# Mutating a minibinder against Nematocida triosephosphate isomerase

The target was triosephosphate isomerase from Nematocida.

Target sequence: MRVCIGNWKMNGDKETVHRMSQVLNNIQGSISTVKVVVCVPYTLLYEARREFNSVFEIGAQCICPYAEKGSYTGGIGPYQIKDAGVNTILIGHSEREKYFHETEEEIRDQLKIAIKNRLNIILCVGEYEKDGSTEETSQIIRNRLDIIKTLEINSSVIIAYEPVWAIGTGDVPSAERIQSTVNIIHNEVGGKIEGILYGGSVTKDSVQNLLCIKNLSGFLIGNASLTEEFASICEILSKNEQNGQIKEE

Starting minibinder: GDDDDRDEDDRAAFQYLVLFALLYDKYKDSDDDMAKRRYRNTSRNALWNLGVDADNDEELDEILEKFVEYIEDNREEFRRYIEEARRN

Predicted complex (target, then binder):
Amino acid sequence: MRVCIGNWKMNGDKETVHRMSQVLNNIQGSISTVKVVVCVPYTLLYEARREFNSVFEIGAQCICPYAEKGSYTGGIGPYQIKDAGVNTILIGHSEREKYFHETEEEIRDQLKIAIKNRLNIILCVGEYEKDGSTEETSQIIRNRLDIIKTLEINSSVIIAYEPVWAIGTGDVPSAERIQSTVNIIHNEVGGKIEGILYGGSVTKDSVQNLLCIKNLSGFLIGNASLTEEFASICEILSKNEQNGQIKEE
Amino acid sequence: GDDDDRDEDDRAAFQYLVLFALLYDKYKDSDDDMAKRRYRNTSRNALWNLGVDADNDEELDEILEKFVEYIEDNREEFRRYIEEARRN
């Protein structure tokens, strides 16, 4: 079974929710074996939960790291996310580090809050340097995964590998490099998570080539998640059900 | 109307529950921990959409085991889902 997660980033409005919900709801039967999550801006959580069929999960794109509620003007807590009918949270996306200066401590604190409140977690990990050693990449990933290894988790955890140096550049890691990083993640936390995703630039044309990667469960999709290409990728994943599954003889 | 939309959504959630409970049962003793967790958690989400929230993992596993037994006791009704789970 494959996983396809759309991250709208800072895009979309109610019309986008309506259009994309119609696209996905209309093909639900043909992609029923694919786990689909759509992560939207806070202002769209309620609308997305209403318009997307409940079999499609809706996610928020961050959560307040300092407290579950209280005097944190502008913060959104787990109770507010759940009140919108949403039980999934994206944590640690590189754009939050880049533009909002989110720290490793804040990422860890968001993870603690999400775990405590039994939110489903999509945790982003990845290296900033293209030319860094495998050991440097391994250390960056292990540091972020440490809390996943040490805490008891009673909810879903998916790890999304995002090579930050490749985001938005058209530069794509080799399949060998993606496989090596997936192996690191699987060796560190494979017994505690439900999937490992590639979150770099993918299209319906490139996704097929990456499905040979062992222990890769699917993809975290950026801008393509706002278009019908997202549905096309989900359909490709639905037809490719065999990777990562045990075969009967 | 609105009742029709809710009935379709409940039907979809039930179909997900049937398929993913069967997949969880198939893979529960395998070495593929990620697949086991994915099937279990998708089943949990389908239950939650149908108004059932298990208090802990033990209760969830009991619910899923009983539901799989019900499916197997009614194989003709669930034949398509059983066949689909076998392929995966």

Every structure and binding outcome described here was computed, and none was measured.

## Design 1: Asp9 and Arg44

The binder received glutamate in place of Asp9 and histidine in place of Arg44. Asp9, on helix 1, hydrogen-bonded to the backbone and side chain of target Ser54, while Arg44, on helix 2, had no consistent partner.

The design ranked worse than the start and was dropped. Glu9 only brushed target Ser54 and nearby residues, and His44 found no partner. The longer acid may have fitted those hydrogen bonds poorly, though the mutations were not separated.

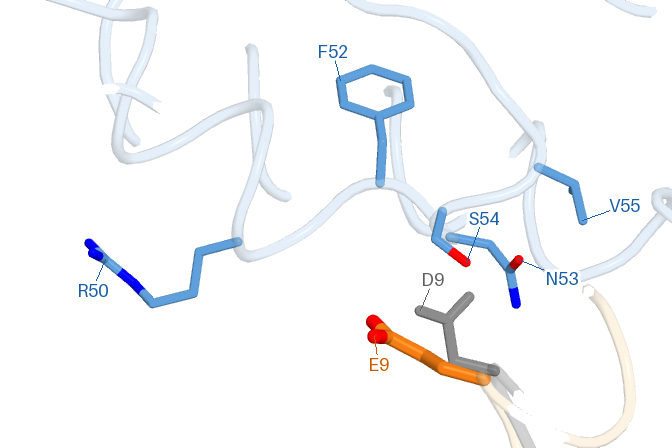
Glutamate (orange) in place of binder Asp9 (gray), with target residues including Asn53 and Ser54 in blue. Each close-up shows one of several predicted models, with close polar atoms joined by dashes; the discussion ignores those that don't recur across predictions.

## Design 2: Met34

Phenylalanine went in place of binder Met34, a helix 2 residue nestled against target His186, Ile193, Glu194, Gly195, Ile196 and Asn215.

Predicted binding was far weaker, so the start remained the running best. The binder could not be placed reliably on the target. A rigid ring probably could not follow the contours that flexible methionine did.

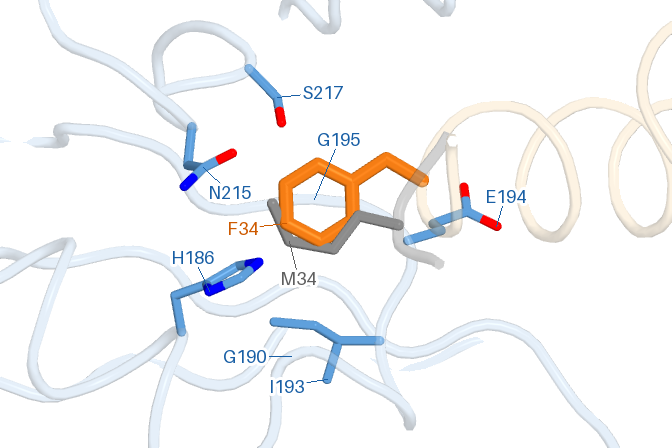
Phenylalanine in place of binder Met34, near target His186, Ile193 and Asn215.

## Design 3: Phe20 and Tyr39

This design put histidine in place of Phe20 on helix 1 and tryptophan in place of Tyr39 on helix 2. Phe20 rested against target Met1, which Tyr39 only grazed.

Predicted binding improved, making this the running best. Both new rings lay against Met1, while binder Asp9 gained packing with target Asn53, and binder Asn88 with target Thr33. Tryptophan's broader ring may have covered the methionine better, but the credit belonged to the pair.

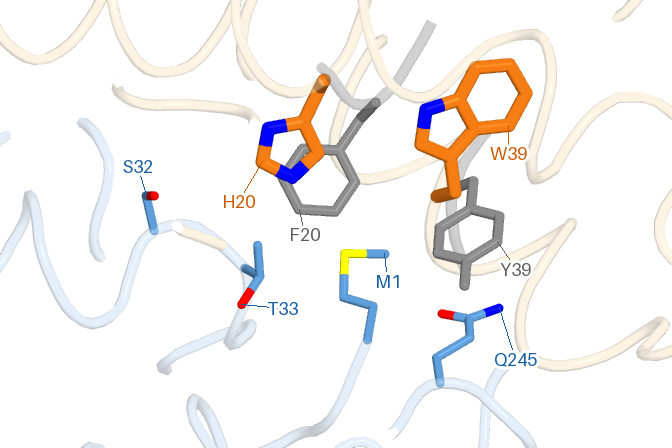
Histidine in place of binder Phe20 and tryptophan in place of Tyr39, with target Met1, Ser32 and Thr33.

## Design 4: Asp9 and Ala35

The binder took valine in place of Asp9 and glycine in place of Ala35. Asp9 engaged target Asn53 and Ser54, whereas Ala35, on helix 2, made no lasting contact.

The pair was predicted to destabilize the complex and was discarded. The binder shifted, with Val9 scarcely reaching Ser54. Valine's side chain cannot hydrogen-bond and glycine tends to loosen helices, so either could have contributed.

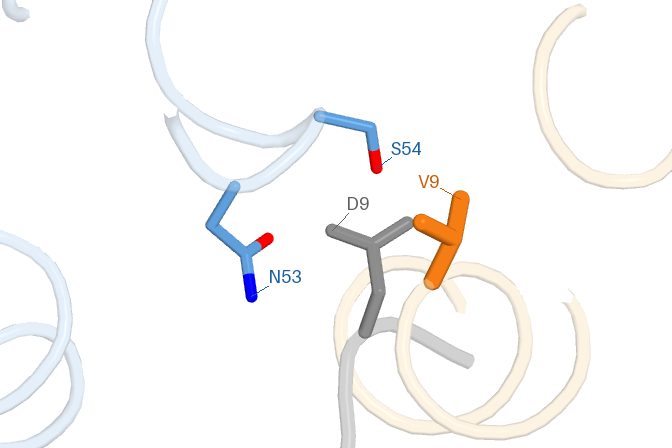
Valine in place of binder Asp9, beside target Asn53 and Ser54.

## Design 5: Met34

Phenylalanine was tried in place of Met34 again, now in the binder carrying His20 and Trp39. The methionine still occupied the site around target His186 and Ile196.

This ranked far worse than the running best, and methionine stayed. Again no dependable binding arrangement emerged, supporting the idea that hydrophobicity alone did not satisfy this site.

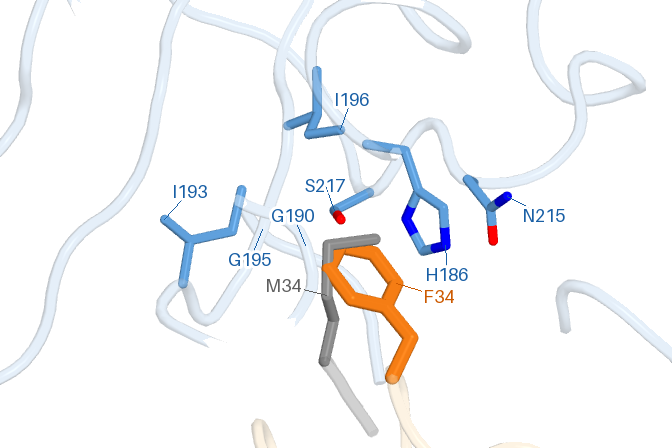
Phenylalanine in place of binder Met34, with target His186, Ile196 and Asn215.

## Design 6: Asp9 and Asn49

The mutations were threonine in place of Asp9 and alanine in place of Asn49, on helix 2. Both original binder residues hydrogen-bonded to the backbone of target Ser54.

Predicted binding was reduced, and neither mutation was kept. Thr9 and Ala49 made only glancing contact with Ser54. Losing hydrogen bonds from both helices plausibly outweighed a new one between binder Tyr16 and the backbone of target Gln28.

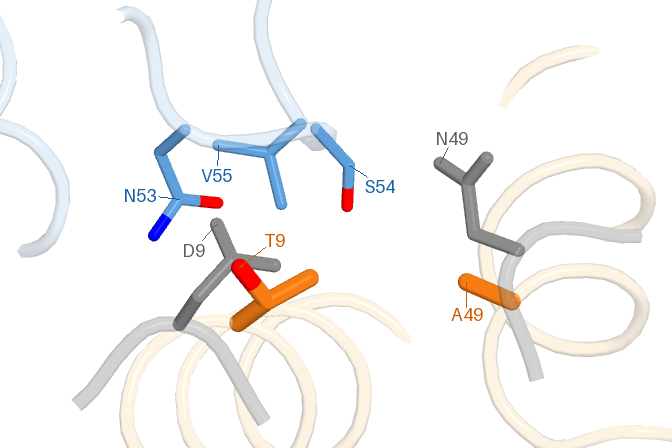
Threonine in place of binder Asp9 and alanine in place of Asn49, near target Asn53, Ser54 and Val55.

## Design 7: Asn88

Aspartate went in place of Asn88, the binder's C-terminal residue, which leaned on target Thr33.

The design was predicted to bind worse and was set aside. Asp88 held no stable contact, and binder Asp9 lost its packing with target Asn53. The added charge may have favored water over the target surface.

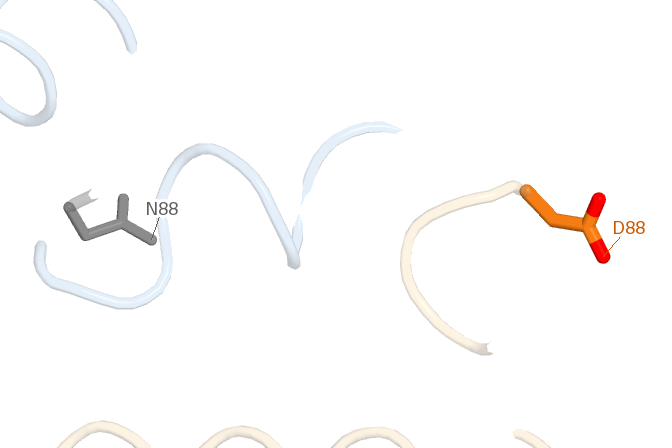
Aspartate in place of binder Asn88, with the old binder laid onto the new pose and no target residue close enough to draw.

## Design 8: Ala35

The binder received glutamine in place of Ala35, which had no regular contact with the target.

This ranked better and became the running best. Gln35 only skimmed target Met1, but the pose shifted. Binder His20 gained a hydrogen bond to the backbone of target Ser32, and binder Thr42 met target Lys35, while some other contacts disappeared. The benefit may have come from this repositioning, since glutamine's own contact explained little.

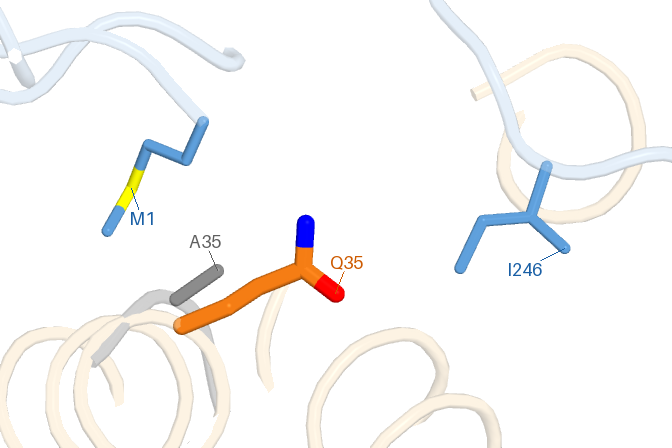
Glutamine in place of binder Ala35, with target Met1 and Ile246.

## Design 9: Glu77

Lysine in place of Glu77 reversed a charge on binder helix 4, at a position with no persistent target contact.

Predicted binding was essentially unchanged, and the running best stood. Lys77 found no partner either, suggesting that charge mattered little there.

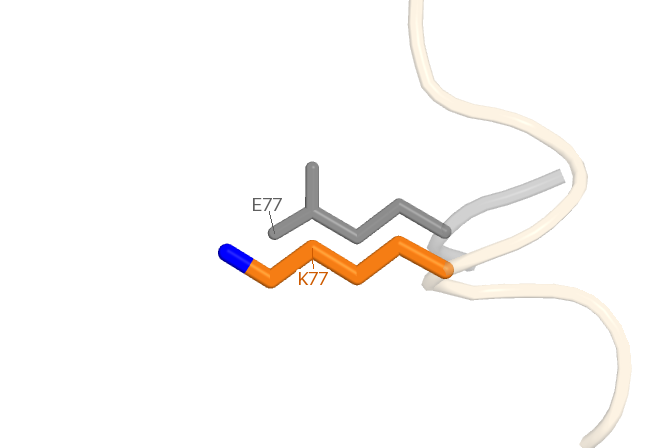
Lysine in place of binder Glu77, with no target residue near enough to draw.

## Design 10: Ala13 and Asn88

This binder had tyrosine in place of Ala13 and serine in place of Asn88. Ala13, on helix 1, lightly touched target Ser54 and Val55, and the backbone of Asn88 now hydrogen-bonded to target Gln245.

Predicted binding fell sharply, and the pair was rejected. Ser88 kept the backbone bond. Tyr13 pressed against Ser54, and binder Asn49 lost its hydrogen bond there. Crowding by the ring was a plausible cause, though tyrosine was not tested alone.

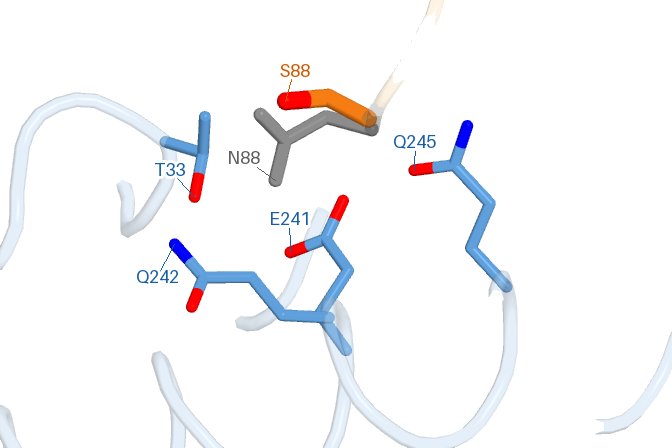
Serine in place of binder Asn88, near target Thr33 and Gln245.

## Design 11: Gln35 and Asp57

Leucine went in place of binder Gln35, and serine in place of Asp57 on helix 3. Gln35 grazed target Met1, as Asp57 did target Ile153 and Asn154.

The design ranked about level with the running best and was not adopted. Leu35 settled against Met1, Ser57 made no steady contact, and binder Asp53 lost its salt bridge to target Arg118. Gains and losses may have cancelled.

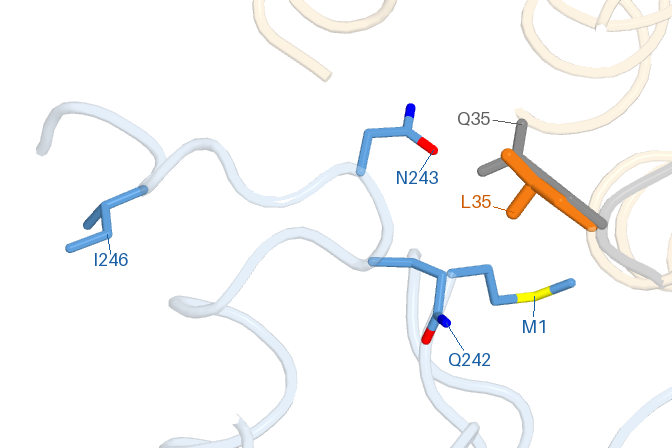
Leucine in place of binder Gln35, with target Met1, Gln242 and Ile246.

## Design 12: Arg37

The mutation was isoleucine in place of Arg37, on binder helix 2. The arginine hydrogen-bonded to the backbone of target Gly191 and lay along Lys192, Ile193 and Glu194.

Predicted binding was much weaker, so arginine stayed. Ile37 touched the same three residues but lacked the hydrogen bond, suggesting that arginine's charged tip supplied something packing could not.

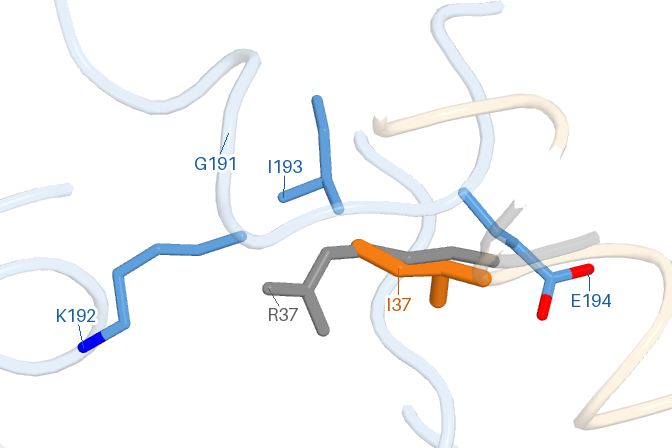
Isoleucine in place of binder Arg37, beside target Gly191 through Glu194.

## Design 13: Trp48

Arginine was put in place of binder Trp48, whose ring on helix 2 covered target Gly85, Val86 and Asn87.

The ranking hardly moved, and the running best was retained. Arg48 only brushed Asn87, so the tryptophan's packing apparently contributed less than its size suggested.

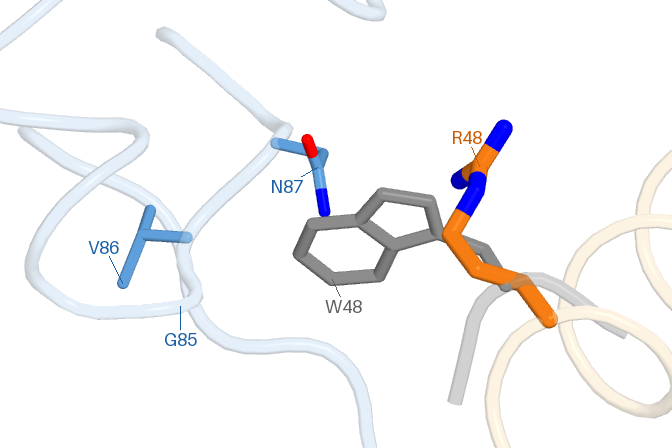
Arginine in place of binder Trp48, with target Gly85, Val86 and Asn87.

## Design 14: Leu19 and Arg87

The binder took alanine in place of Leu19 on helix 1 and glutamate in place of Arg87 on helix 4. Leu19 had marginal contact with target Ser32 and Thr33, and Arg87 with target Gln245.

The design ranked worse and was dropped. Ala19 sat against Ser32, Glu87 had no partner, and the shifted binder lost the hydrogen bond from its His20 to target Ser32. The smaller side chain may have let helix 1 settle differently, but the contacts did not single out either mutation.

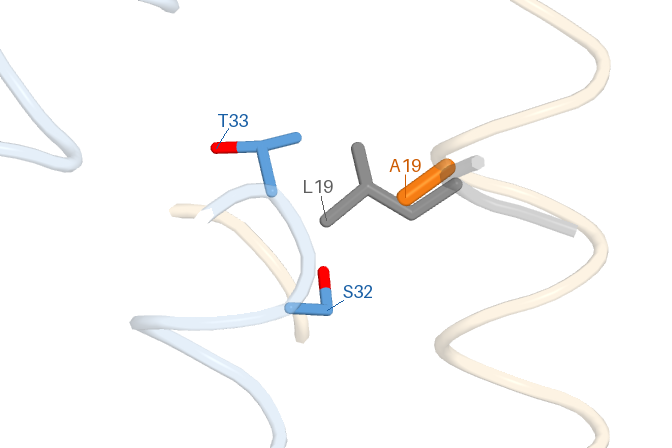
Alanine in place of binder Leu19, near target Ser32 and Thr33, with the old binder laid onto the new pose.

## Design 15: Tyr16 and Arg37

This design combined aspartate in place of Tyr16 with tyrosine in place of Arg37. Binder Tyr16, on helix 1, rested on target Val55, and Arg37 engaged target Gly191 through Glu194.

The mutations were predicted to destabilize the complex greatly and were discarded. The binder's placement was too uncertain to read contacts from. Putting a charge beside valine and removing arginine's hydrogen bond could both have hurt.

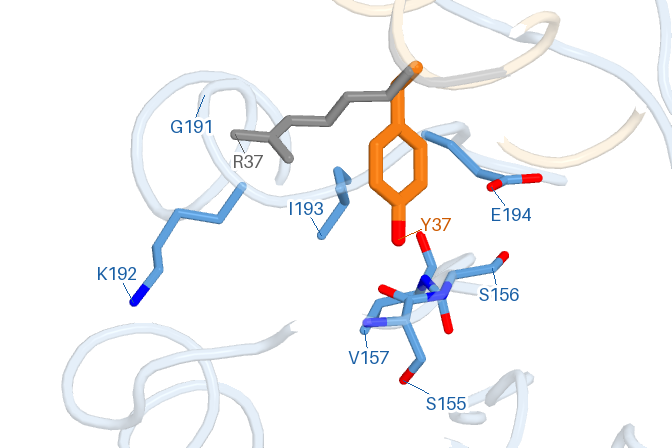
Tyrosine in place of binder Arg37, laid onto the earlier design's pose near target Ser156 and Gly191 through Glu194.

## Design 16: Arg37

Glutamate went in place of binder Arg37, reversing the charge of the side chain that reached the backbone of target Gly191.

The design was predicted to bind far worse and was not kept. Glu37 still touched target Ile193 and Glu194 but could not donate the hydrogen bond. Repulsion from Glu194 may have added to that loss.

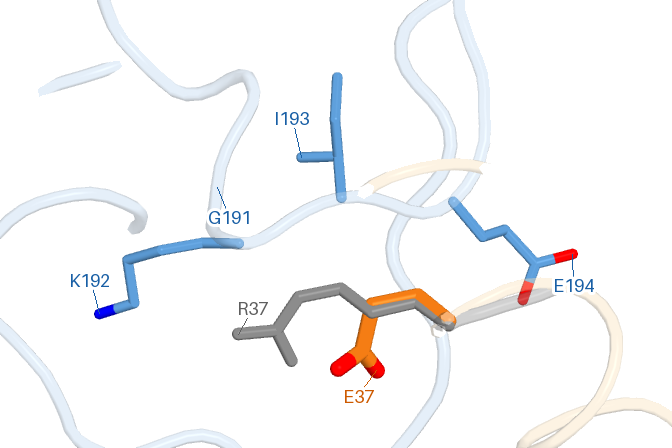
Glutamate in place of binder Arg37, with target Gly191 through Glu194.

## Design 17: Asp9 and Met34

The binder received threonine in place of Asp9 and serine in place of Met34. Asp9 hydrogen-bonded to target Asn53 and Ser54, and Met34 filled the site around target Ile193.

Predicted binding was greatly reduced, leaving the running best in place. The binder adopted a different pose, with Thr9 out of steady contact and Ser34 against target Met1. Removing two anchors together probably undid the original arrangement.

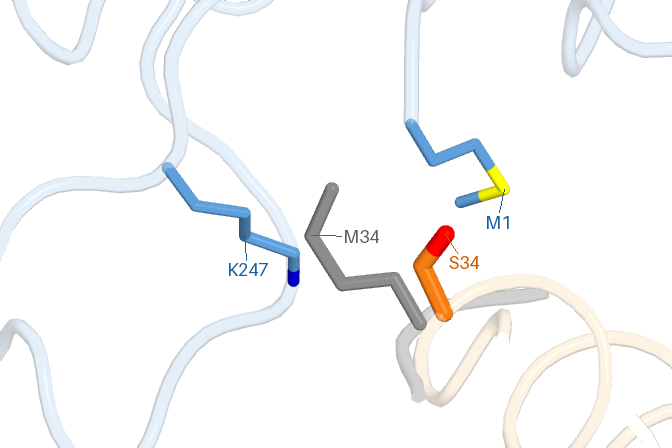
Serine in place of binder Met34, near target Met1 and Lys247, with the old binder laid onto the new pose.

## The overall best

Design 8 was the overall best and ranked far better than the start, with a confidently predicted interface. It carried histidine in place of Phe20, glutamine in place of Ala35 and tryptophan in place of Tyr39.

Final sequence: GDDDDRDEDDRAAFQYLVLHALLYDKYKDSDDDMQKRRWRNTSRNALWNLGVDADNDEELDEILEKFVEYIEDNREEFRRYIEEARRN

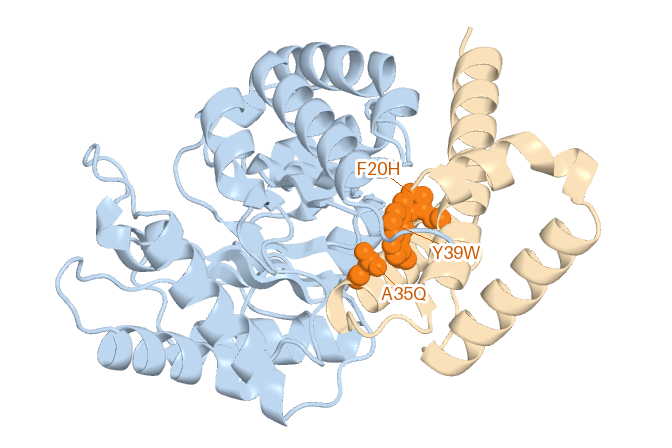
The final complex, with the target pale blue, the binder pale orange and side chains that differ from the start as orange spheres.

## What this target wants from a binder

The predictions favored an interface centered on binder helix 2, with flexible, hydrophobic Met34 beside target His186 and Ile193, and long, positive Arg37 donating a hydrogen bond to the backbone of target Gly191. Binder Arg38 and Asn41 also hydrogen-bonded to target Glu194, but were never varied.

Around target Ser54, the predictions favored the binder's short, polar Asp9 and Asn49, small Ala13 and aromatic Tyr16, although all that evidence came from paired mutations. Near target Met1 and Ser32, they favored binder His20 and Trp39 together, with glutamine over alanine at position 35. Binder positions 48 and 77 each tolerated a positive residue.

The predictions argued against phenylalanine at binder position 34, isoleucine or glutamate at 37, aspartate at 88, and combinations that gave up hydrogen bonds to target Ser54.